Q: The target is the HTH-type transcriptional regulator SarZ, from Bacillota: MDYSLLAGQLLNVQANLLQVPAYQQLSKMVRGELFVLNYLATHETAIHPKELSKKMAVSTARITSLLHHMEEKGLIARSSDLSDNRQIFVRLTENGVNAIQKARAEVISRVSSLLEALGPEDAREYIRIQEKILDNFLGNS

The starting minibinder is: MSFADQVFALGDKLMKRAFAAKRASKDETVKQKLENLADKIFEIQEAINDNEDNDAFLRAARTQLLKYRKQIEALE

This is the structural model for those sequences.
């Protein structure tokens, strides 16, 4: 059992997986505009830009640019904290909700096609392995 | 500031300029072209996050942003 050899094999596989449509769609959901839309859609509380900076691992200046771009496109809106005027909250607009719903539907379609191509046994095993990785690195034990 | 930060900031300046020109225009075709340019600028900015230390990418990104600047100027 040589984990260095297996890591080399995984590196080669990962380099080619970037060409698979399901992985391309999944990668869009974890960064940039779609990450913000998805985060706001799955959390009912507004969020401060500084918190997004930490979650996305980009500078606050770049988060400010991202939010400005999304606001100009009508995808998000800002509101003030009524109890503390120094805090700004970001929320989805109706157009923002529609945009993330469309993006999520496309991801589900692409991932469903991938899982169907694997077949039911391998699809279940793929999910099980992904969950095992999360359990080992997110401290669920 | 890093080179990546400088190229990113150029994108910010141009994106704000494009949206300002969009708000000032009365021509719906011009407004759409300016929004498309802002979206292209934003795509470059997102790619900078994955290419912070890639000088060849950053030089190409800056060159492309300067071409977008000329297109914005033509629409103002």
């Amino acid at each position: 059992m040589d984990y260095s050899l297996l890591a080399g094999q995984l590196l080669n596989v990962q380099a080619n997986l970037l060409q698979v449509p399901a992985y391309q769609q999944l990668s869009k959901m974890v960064r940039g505009e779609l990450f913000v839309l998805n985060y706001l859609a799955t959390h009912e509380t507004a969020i401060h830009p500084k918190e997004l900076s930490k979650k996305m691992a980009v500078s606050t200046a770049r988060i400010t640019s991202l939010l400005h771009h999304m606001e100009e496109k009508g995808l998000i809106a800002r509101s003030s904290d009524l109890s503390d005027n120094r805090q700004i909250f970001v929320r989805l607009t109706e157009n923002g909700v529609n945009a993330i719903q469309k993006a999520r539907a496309e991801v589900i379609s692409r991932v469903s096609s991938l899982l169907e191509a694997l077949g039911p046994e391998d699809a279940r095993e793929y999910i099980r392995i992904q969950e095992k990785i999360l359990d080992n690195f997110l401290g669920n034990s | 500031m890093s080179f990546a930060d400088q190229v990113f900031a150029l994108g910010d300046k141009l994106m704000k300029r494009a949206f300002a020109a969009k708000r000032a225009s009365k021509d719906e075709t011009v407004k759409q072209k300016l929004e498309n340019l802002a979206d292209k600028i934003f795509e470059i900015q997102e790619a900078i996050n994955d290419n912070e230390d890639n000088d060849a990418f950053l030089r190409a990104a800056r060159t492309q942003l300067l071409k977008y600047r000329k297109q914005i100027e033509a629409l103002e």

A: All structures and binding verdicts here are computed, with no experimental backing.

Q: Round 1 makes binder mutations p.Asp12Ile, p.Gln45Ile and p.Glu46Asp. Asp12 hydrogen-bonds to target Ser65, which Gln45 grazes, and Glu46 to target Glu33's backbone. Do they strengthen, weaken or preserve binding?

A: They weaken it greatly, by this estimate. No reliable pose emerges. Isoleucine side chains cannot hydrogen-bond, and the shorter aspartate may not reach.

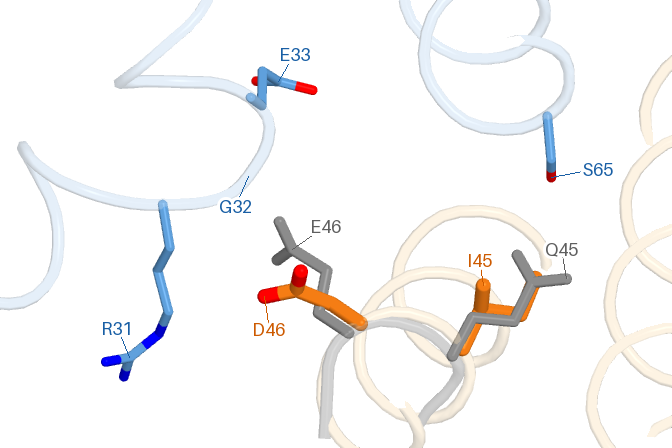
Binder p.Glu46Asp and p.Gln45Ile (old side chains gray, new orange) with target Arg31, Gly32, Glu33 and Ser65 (blue). Each close-up shows one of several predicted models, with close polar atoms joined by dashes; the text follows the consensus of the predictions, so the two can differ.

Q: Round 2 tries p.Asp12Ala, p.Phe19Asn and p.Asn49Gln. Asp12 bonds to target Ser65, Phe19 lies against target His69 and Glu72, and Asn49 touches target Val58 and hydrogen-bonds to Arg62. Stronger or weaker?

A: Weaker, as predicted, with an uncertain pose. Losing a hydrogen bond and an aromatic face could both matter.

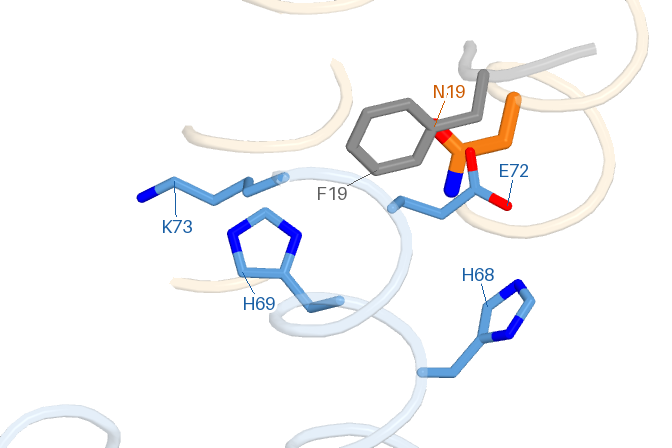
Binder p.Phe19Asn with target His68, His69, Glu72 and Lys73.

Q: Round 3 brings p.Phe8Arg, p.Met15Gln and p.Asp39Lys. Phe8 rests on target Arg62 and Ser65, Met15 on target His69, and Asp39 bonds to target His69 and Lys73. Positive, negative or null for affinity?

A: Strongly negative, most likely. The model finds no convincing arrangement, perhaps because new positive charges face target Arg62 and Lys73.

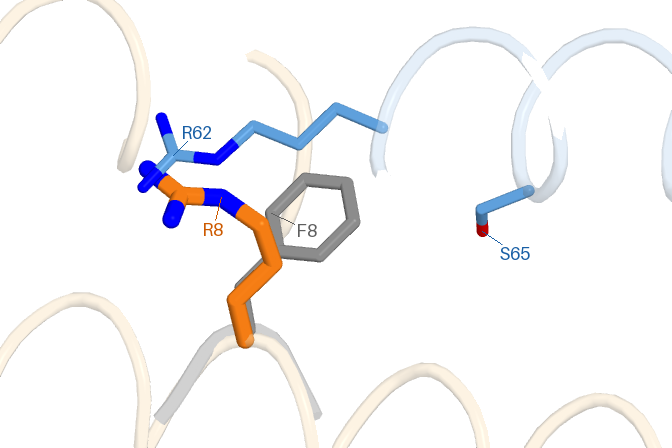
Binder p.Phe8Arg with target Arg62 and Ser65.

Q: Round 4 combines p.Ala4His, p.Phe8Tyr and p.Phe42His. Ala4 brushes target Arg62, Phe8 covers target Arg62 and Ser65, and Phe42 meets target Leu66 and His69. Is binding better, or not?

A: Better, the prediction says, and this becomes the template, the design that further mutations build on. His4 hydrogen-bonds to target Arg62, Tyr8 lies against that arginine, and His42 touches target Leu66. Polar rings may suit this charged surface, though no mutation can be credited individually.

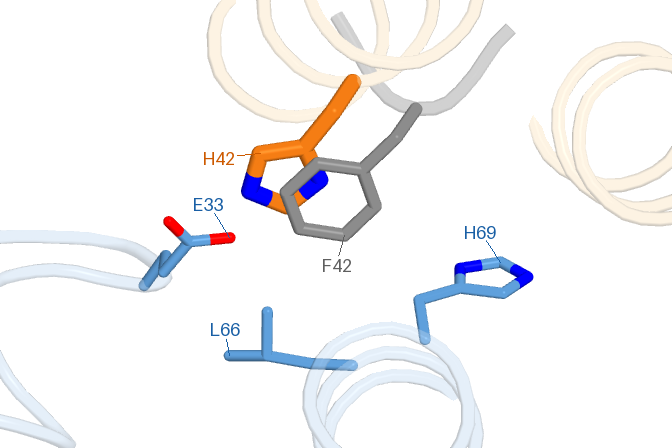
Binder p.Phe42His with target Glu33, Leu66 and His69.

Q: Round 5 has p.Phe19Leu, p.Asp39Ala and p.Gln45Glu. Phe19 now contacts target Glu72 and Lys73, Asp39 salt-bridges that lysine, and Gln45 has no steady partner. Upgrade or downgrade?

A: A large predicted downgrade, without a dependable pose. Removing the ring and the salt bridge together may loosen the grip around target Lys73.

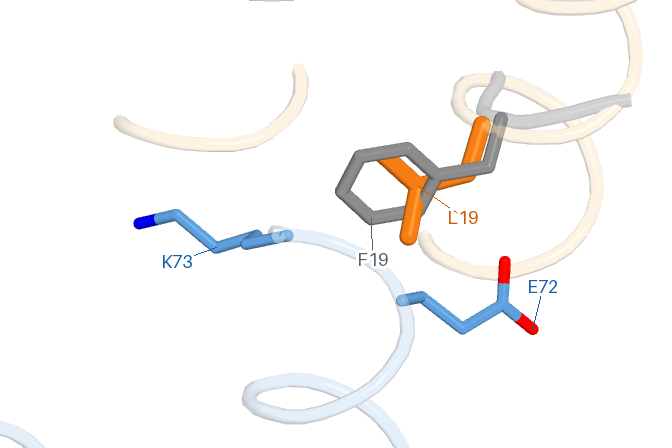
Binder p.Phe19Leu with target Glu72 and Lys73.

Q: Round 6 is p.Asp5Thr, in helix 1, where Asp5 salt-bridges target Arg62. What is your estimate for binding?

A: It weakens, by this estimate. Thr5 finds no lasting contact and the binder shifts. His4 and Tyr8 lose target Arg62, Asp12 loses target Ser65, and Asp39 nears the like-charged target Glu33. The salt bridge probably anchors this end.

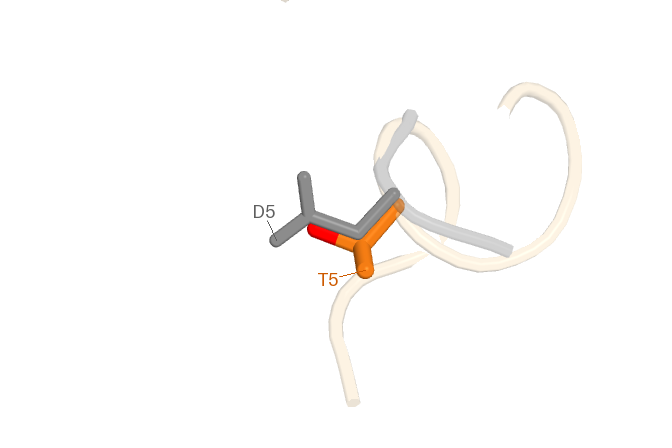
The binder's p.Asp5Thr in close-up.

Q: Round 7 tests p.Gln45Glu alone, at a helix 2 position with no steady target contact. Stronger or weaker than the template?

A: Much weaker in the model, with no trustworthy pose. The contacts don't explain it, though another acid beside binder Glu46 may be unfavorable.

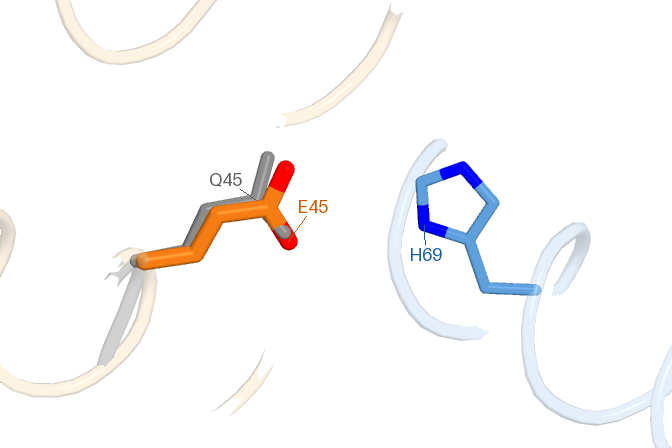
Binder p.Gln45Glu with target His69.

Q: Round 8 introduces p.Asp5Phe, p.Arg23Lys and p.Glu52Asp. Asp5 and the loop residue Glu52 salt-bridge target Arg62, while Arg23 pairs with target Glu72. How do you rate it for affinity?

A: Strongly negative, most likely, and the placement is unresolved. One salt bridge becomes impossible, and shorter side chains may strain the other two.

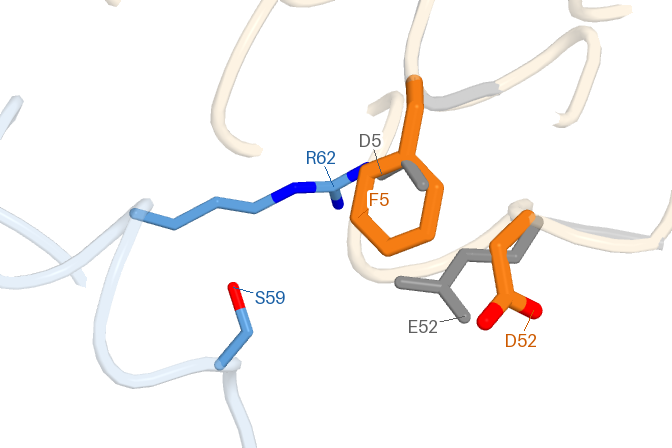
Binder p.Asp5Phe and p.Glu52Asp with target Ser59 and Arg62.

Q: Round 9 makes p.His4Phe, p.Ile48Met and p.Glu52Tyr. All face target Arg62: His4 hydrogen-bonds, Ile48 skims it, and Glu52 forms a salt bridge. Is binding better?

A: No, it is predicted to be far worse, with no clear docking. The arginine probably needs its polar partners more than extra hydrophobic surface.

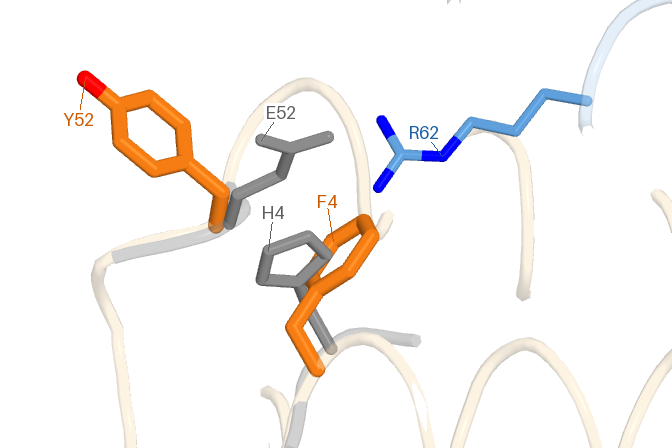
Binder p.His4Phe and p.Glu52Tyr with target Arg62.

Q: Round 10 joins p.His4Ser, p.Gln45Glu and p.Glu46Gln. His4 hydrogen-bonds to target Arg62, Gln45 lacks a steady partner, and Glu46 sits against target Gly32. Upgrade or downgrade?

A: A predicted upgrade, and the new template. Ser4 keeps the hydrogen bond, Glu45 grazes target Ser65, and Gln46 lightly touches target Gly32 and Leu66. Since Glu45 alone fared badly, context matters. Neutralizing position 46, near target Glu33, may make the new charge acceptable, though Ser4 could also contribute.

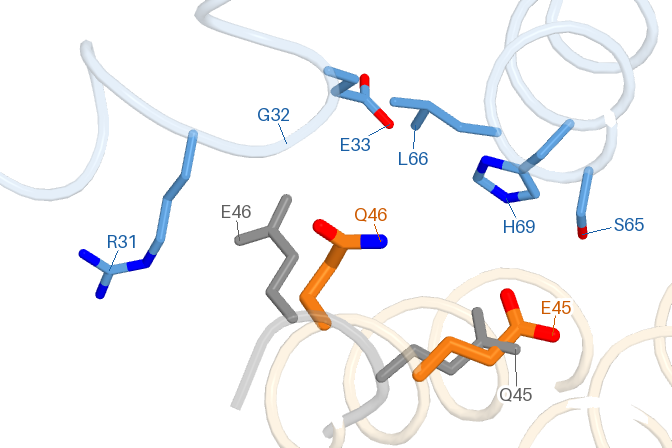
Binder p.Glu46Gln and p.Gln45Glu with target Arg31, Gly32, Glu33, Ser65, Leu66 and His69.

Q: Round 11 is p.Glu52Lys, where Glu52 salt-bridges target Arg62. Does it strengthen, weaken or preserve binding?

A: It weakens it sharply, by this estimate, leaving no credible pose. Attraction to the arginine presumably becomes repulsion.

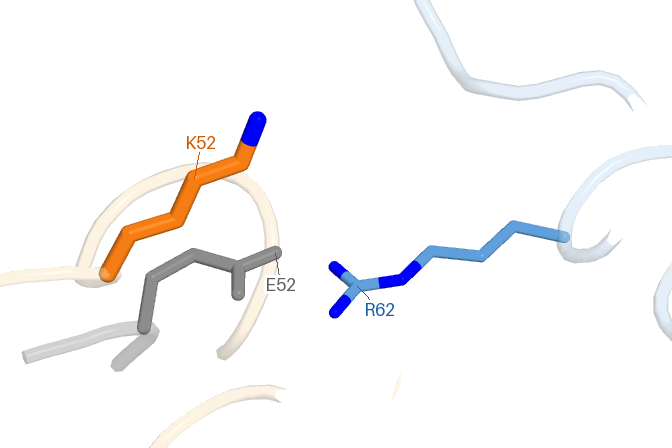
Binder p.Glu52Lys with target Arg62.

Q: Round 12 tries p.Tyr8Glu, p.Asp12Asn and p.Gln46Phe. Tyr8 leans on target Arg62, Asp12 hydrogen-bonds to target Ser65, and Gln46 brushes target Gly32 and Leu66. Stronger or weaker?

A: Far weaker, as modelled, and the pose is doubtful. An acid may not replace the ring's packing, and Phe46 may be too bulky.

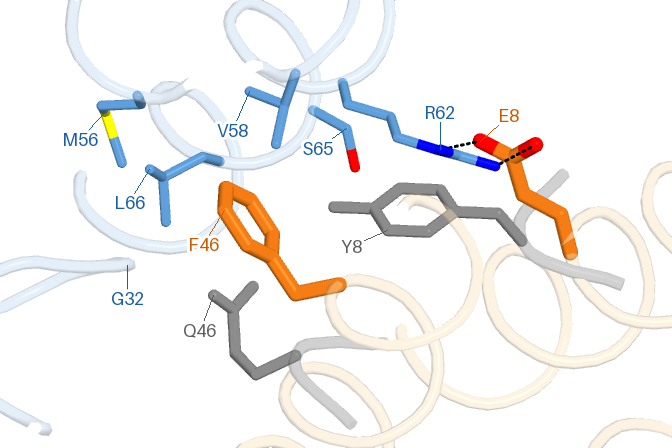
Binder p.Gln46Phe and p.Tyr8Glu with target Gly32, Met56, Val58, Arg62, Ser65 and Leu66.

Q: Round 13 brings p.Asp5Glu, p.Phe19Pro and p.Asp50Glu. Asp5 and Asp50 salt-bridge target Arg62 and Arg31 respectively, and Phe19 covers target His69 and Glu72. Positive, negative or null?

A: Strongly negative for affinity, most likely, with no settled pose. Both acids keep their charge, so suspicion falls on proline, which removes the ring and can distort helix 1.

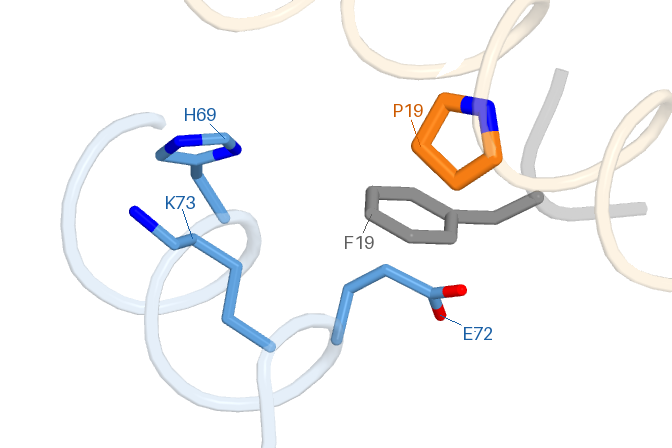
Binder p.Phe19Pro with target His69, Glu72 and Lys73.

Q: Round 14 combines p.Phe19Ala, p.Arg23Glu and p.Asp39Pro. Phe19 touches target His69 and Glu72, Arg23 pairs with that glutamate, and Asp39 with target Lys73. Better, or not?

A: Not better: predicted binding is much worse, and no pose is convincing. Lost packing, like charges at target Glu72 and a proline in helix 2 could each hurt.

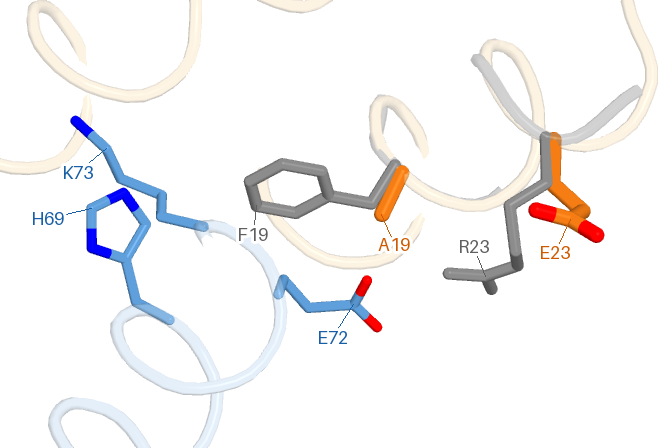
Binder p.Phe19Ala and p.Arg23Glu with target His69, Glu72 and Lys73.

Q: Round 15 has p.Phe19Val, p.Ile48Val and p.Glu52Asp. Phe19 rests on target His69 and Glu72, while Ile48 grazes target Arg62 and Glu52 salt-bridges it. Upgrade or downgrade?

A: A steep computed downgrade. Val48 and Asp52 retain their contacts, but Val19 makes no steady one. Binder Lys16 moves from target His68 to His69, and Asp39 loses its bridge to target Lys73. The missing ring is the likeliest cause.

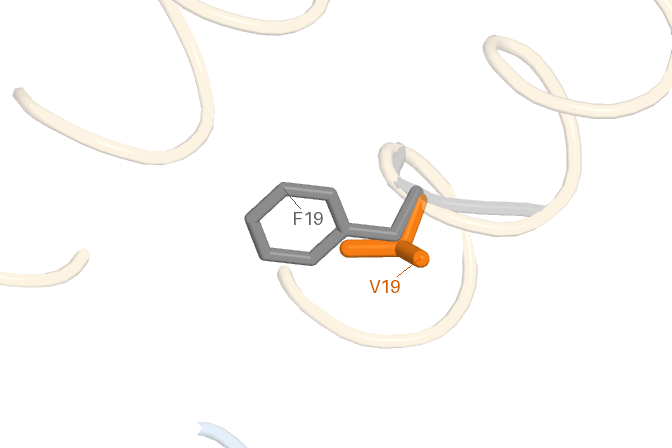
The binder's p.Phe19Val in close-up.

Q: Round 16 is p.Ile48Tyr, in helix 2, where Ile48 only skims target Arg62. What is your estimate?

A: Binding weakens greatly, by this estimate, with no reliable pose. A large ring may crowd the arginine's other partners.

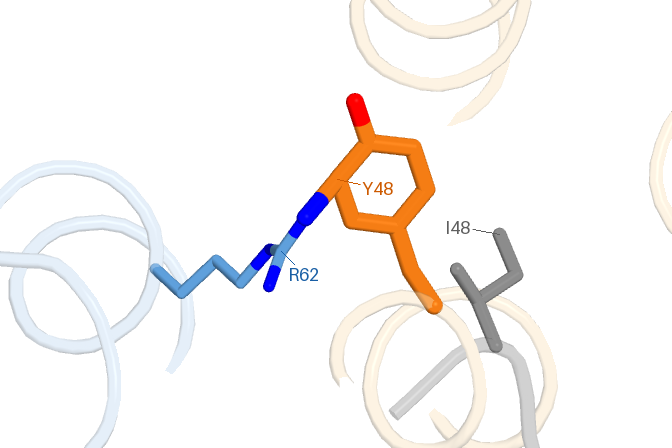
Binder p.Ile48Tyr with target Arg62.

Q: Round 17 is p.Asp12Ser, where Asp12 hydrogen-bonds to target Ser65. Stronger or weaker?

A: Stronger, in the prediction, so it joins the template. Ser12 keeps the bond. A small hydroxyl probably supplies it without the cost of burying a charge. Neutrality alone may not suffice, since isoleucine, alanine and asparagine appeared in losing combinations.

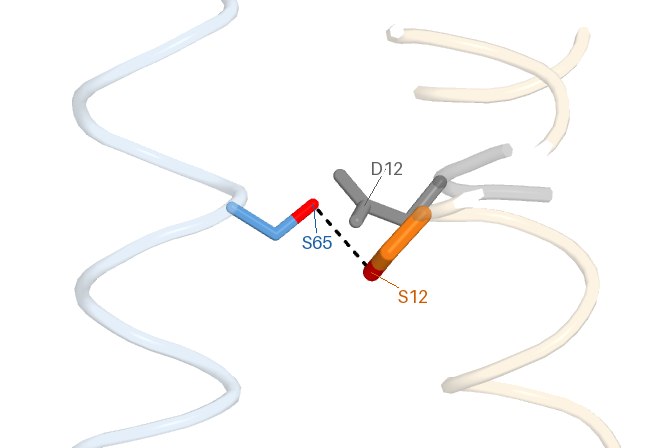
Binder p.Asp12Ser with target Ser65.

Q: Round 18 is p.Phe19Thr, where Phe19 lies on target His69 and Glu72. How do you rate it for affinity?

A: Strongly negative, most likely. Thr19 has no stable contact. Binder Arg23 trades its salt bridge with target Glu72 for a backbone hydrogen bond, and binder Glu35 loses target Lys73. This single mutation suggests the ring supports the surrounding charge pairs.

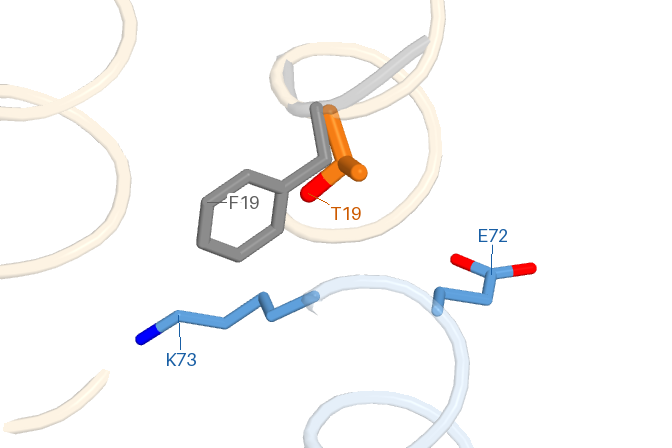
Binder p.Phe19Thr with target Glu72 and Lys73.

Q: Which design is best overall?

A: Round 17's, with a confidently modelled interface and far better predicted binding than the start. It carries p.Ala4Ser, p.Phe8Tyr, p.Asp12Ser, p.Phe42His, p.Gln45Glu and p.Glu46Gln: MSFSDQVYALGSKLMKRAFAAKRASKDETVKQKLENLADKIHEIEQAINDNEDNDAFLRAARTQLLKYRKQIEALE

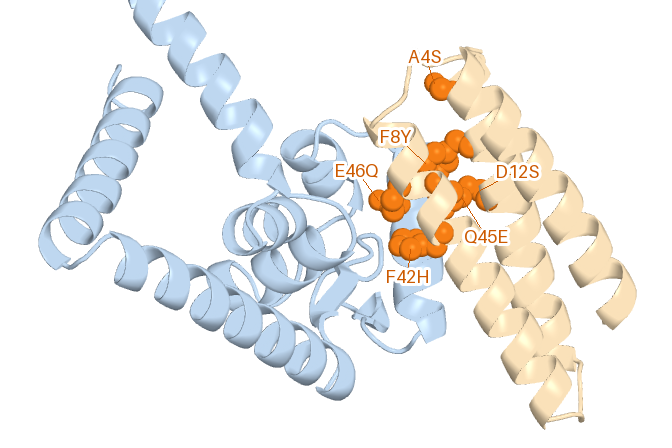
The final complex, target pale blue and binder pale orange, with side chains that differ from the start as orange spheres.

Q: What does SarZ want from a binder?

A: The predictions favor surrounding target Arg62 with acids at binder positions 5 and 52, hydrogen-bonding side chains at 4 and 49, and a ring at 8. Target Ser65 takes hydrogen bonds from binder Ser12 and Glu45, the latter favored only alongside Ser4 and Gln46. Binder Met15, Phe19 and His42 cover target His69, and Lys16 rests on target His68. Binder Arg23 pairs with target Glu72, and Glu35 and Asp39 with target Lys73.

The predictions disfavor removing or reversing those charge pairs, adding bulk at 48 and, less certainly, placing prolines in the helices. Every variant lacking Phe19 fares worse, so that ring is worth keeping.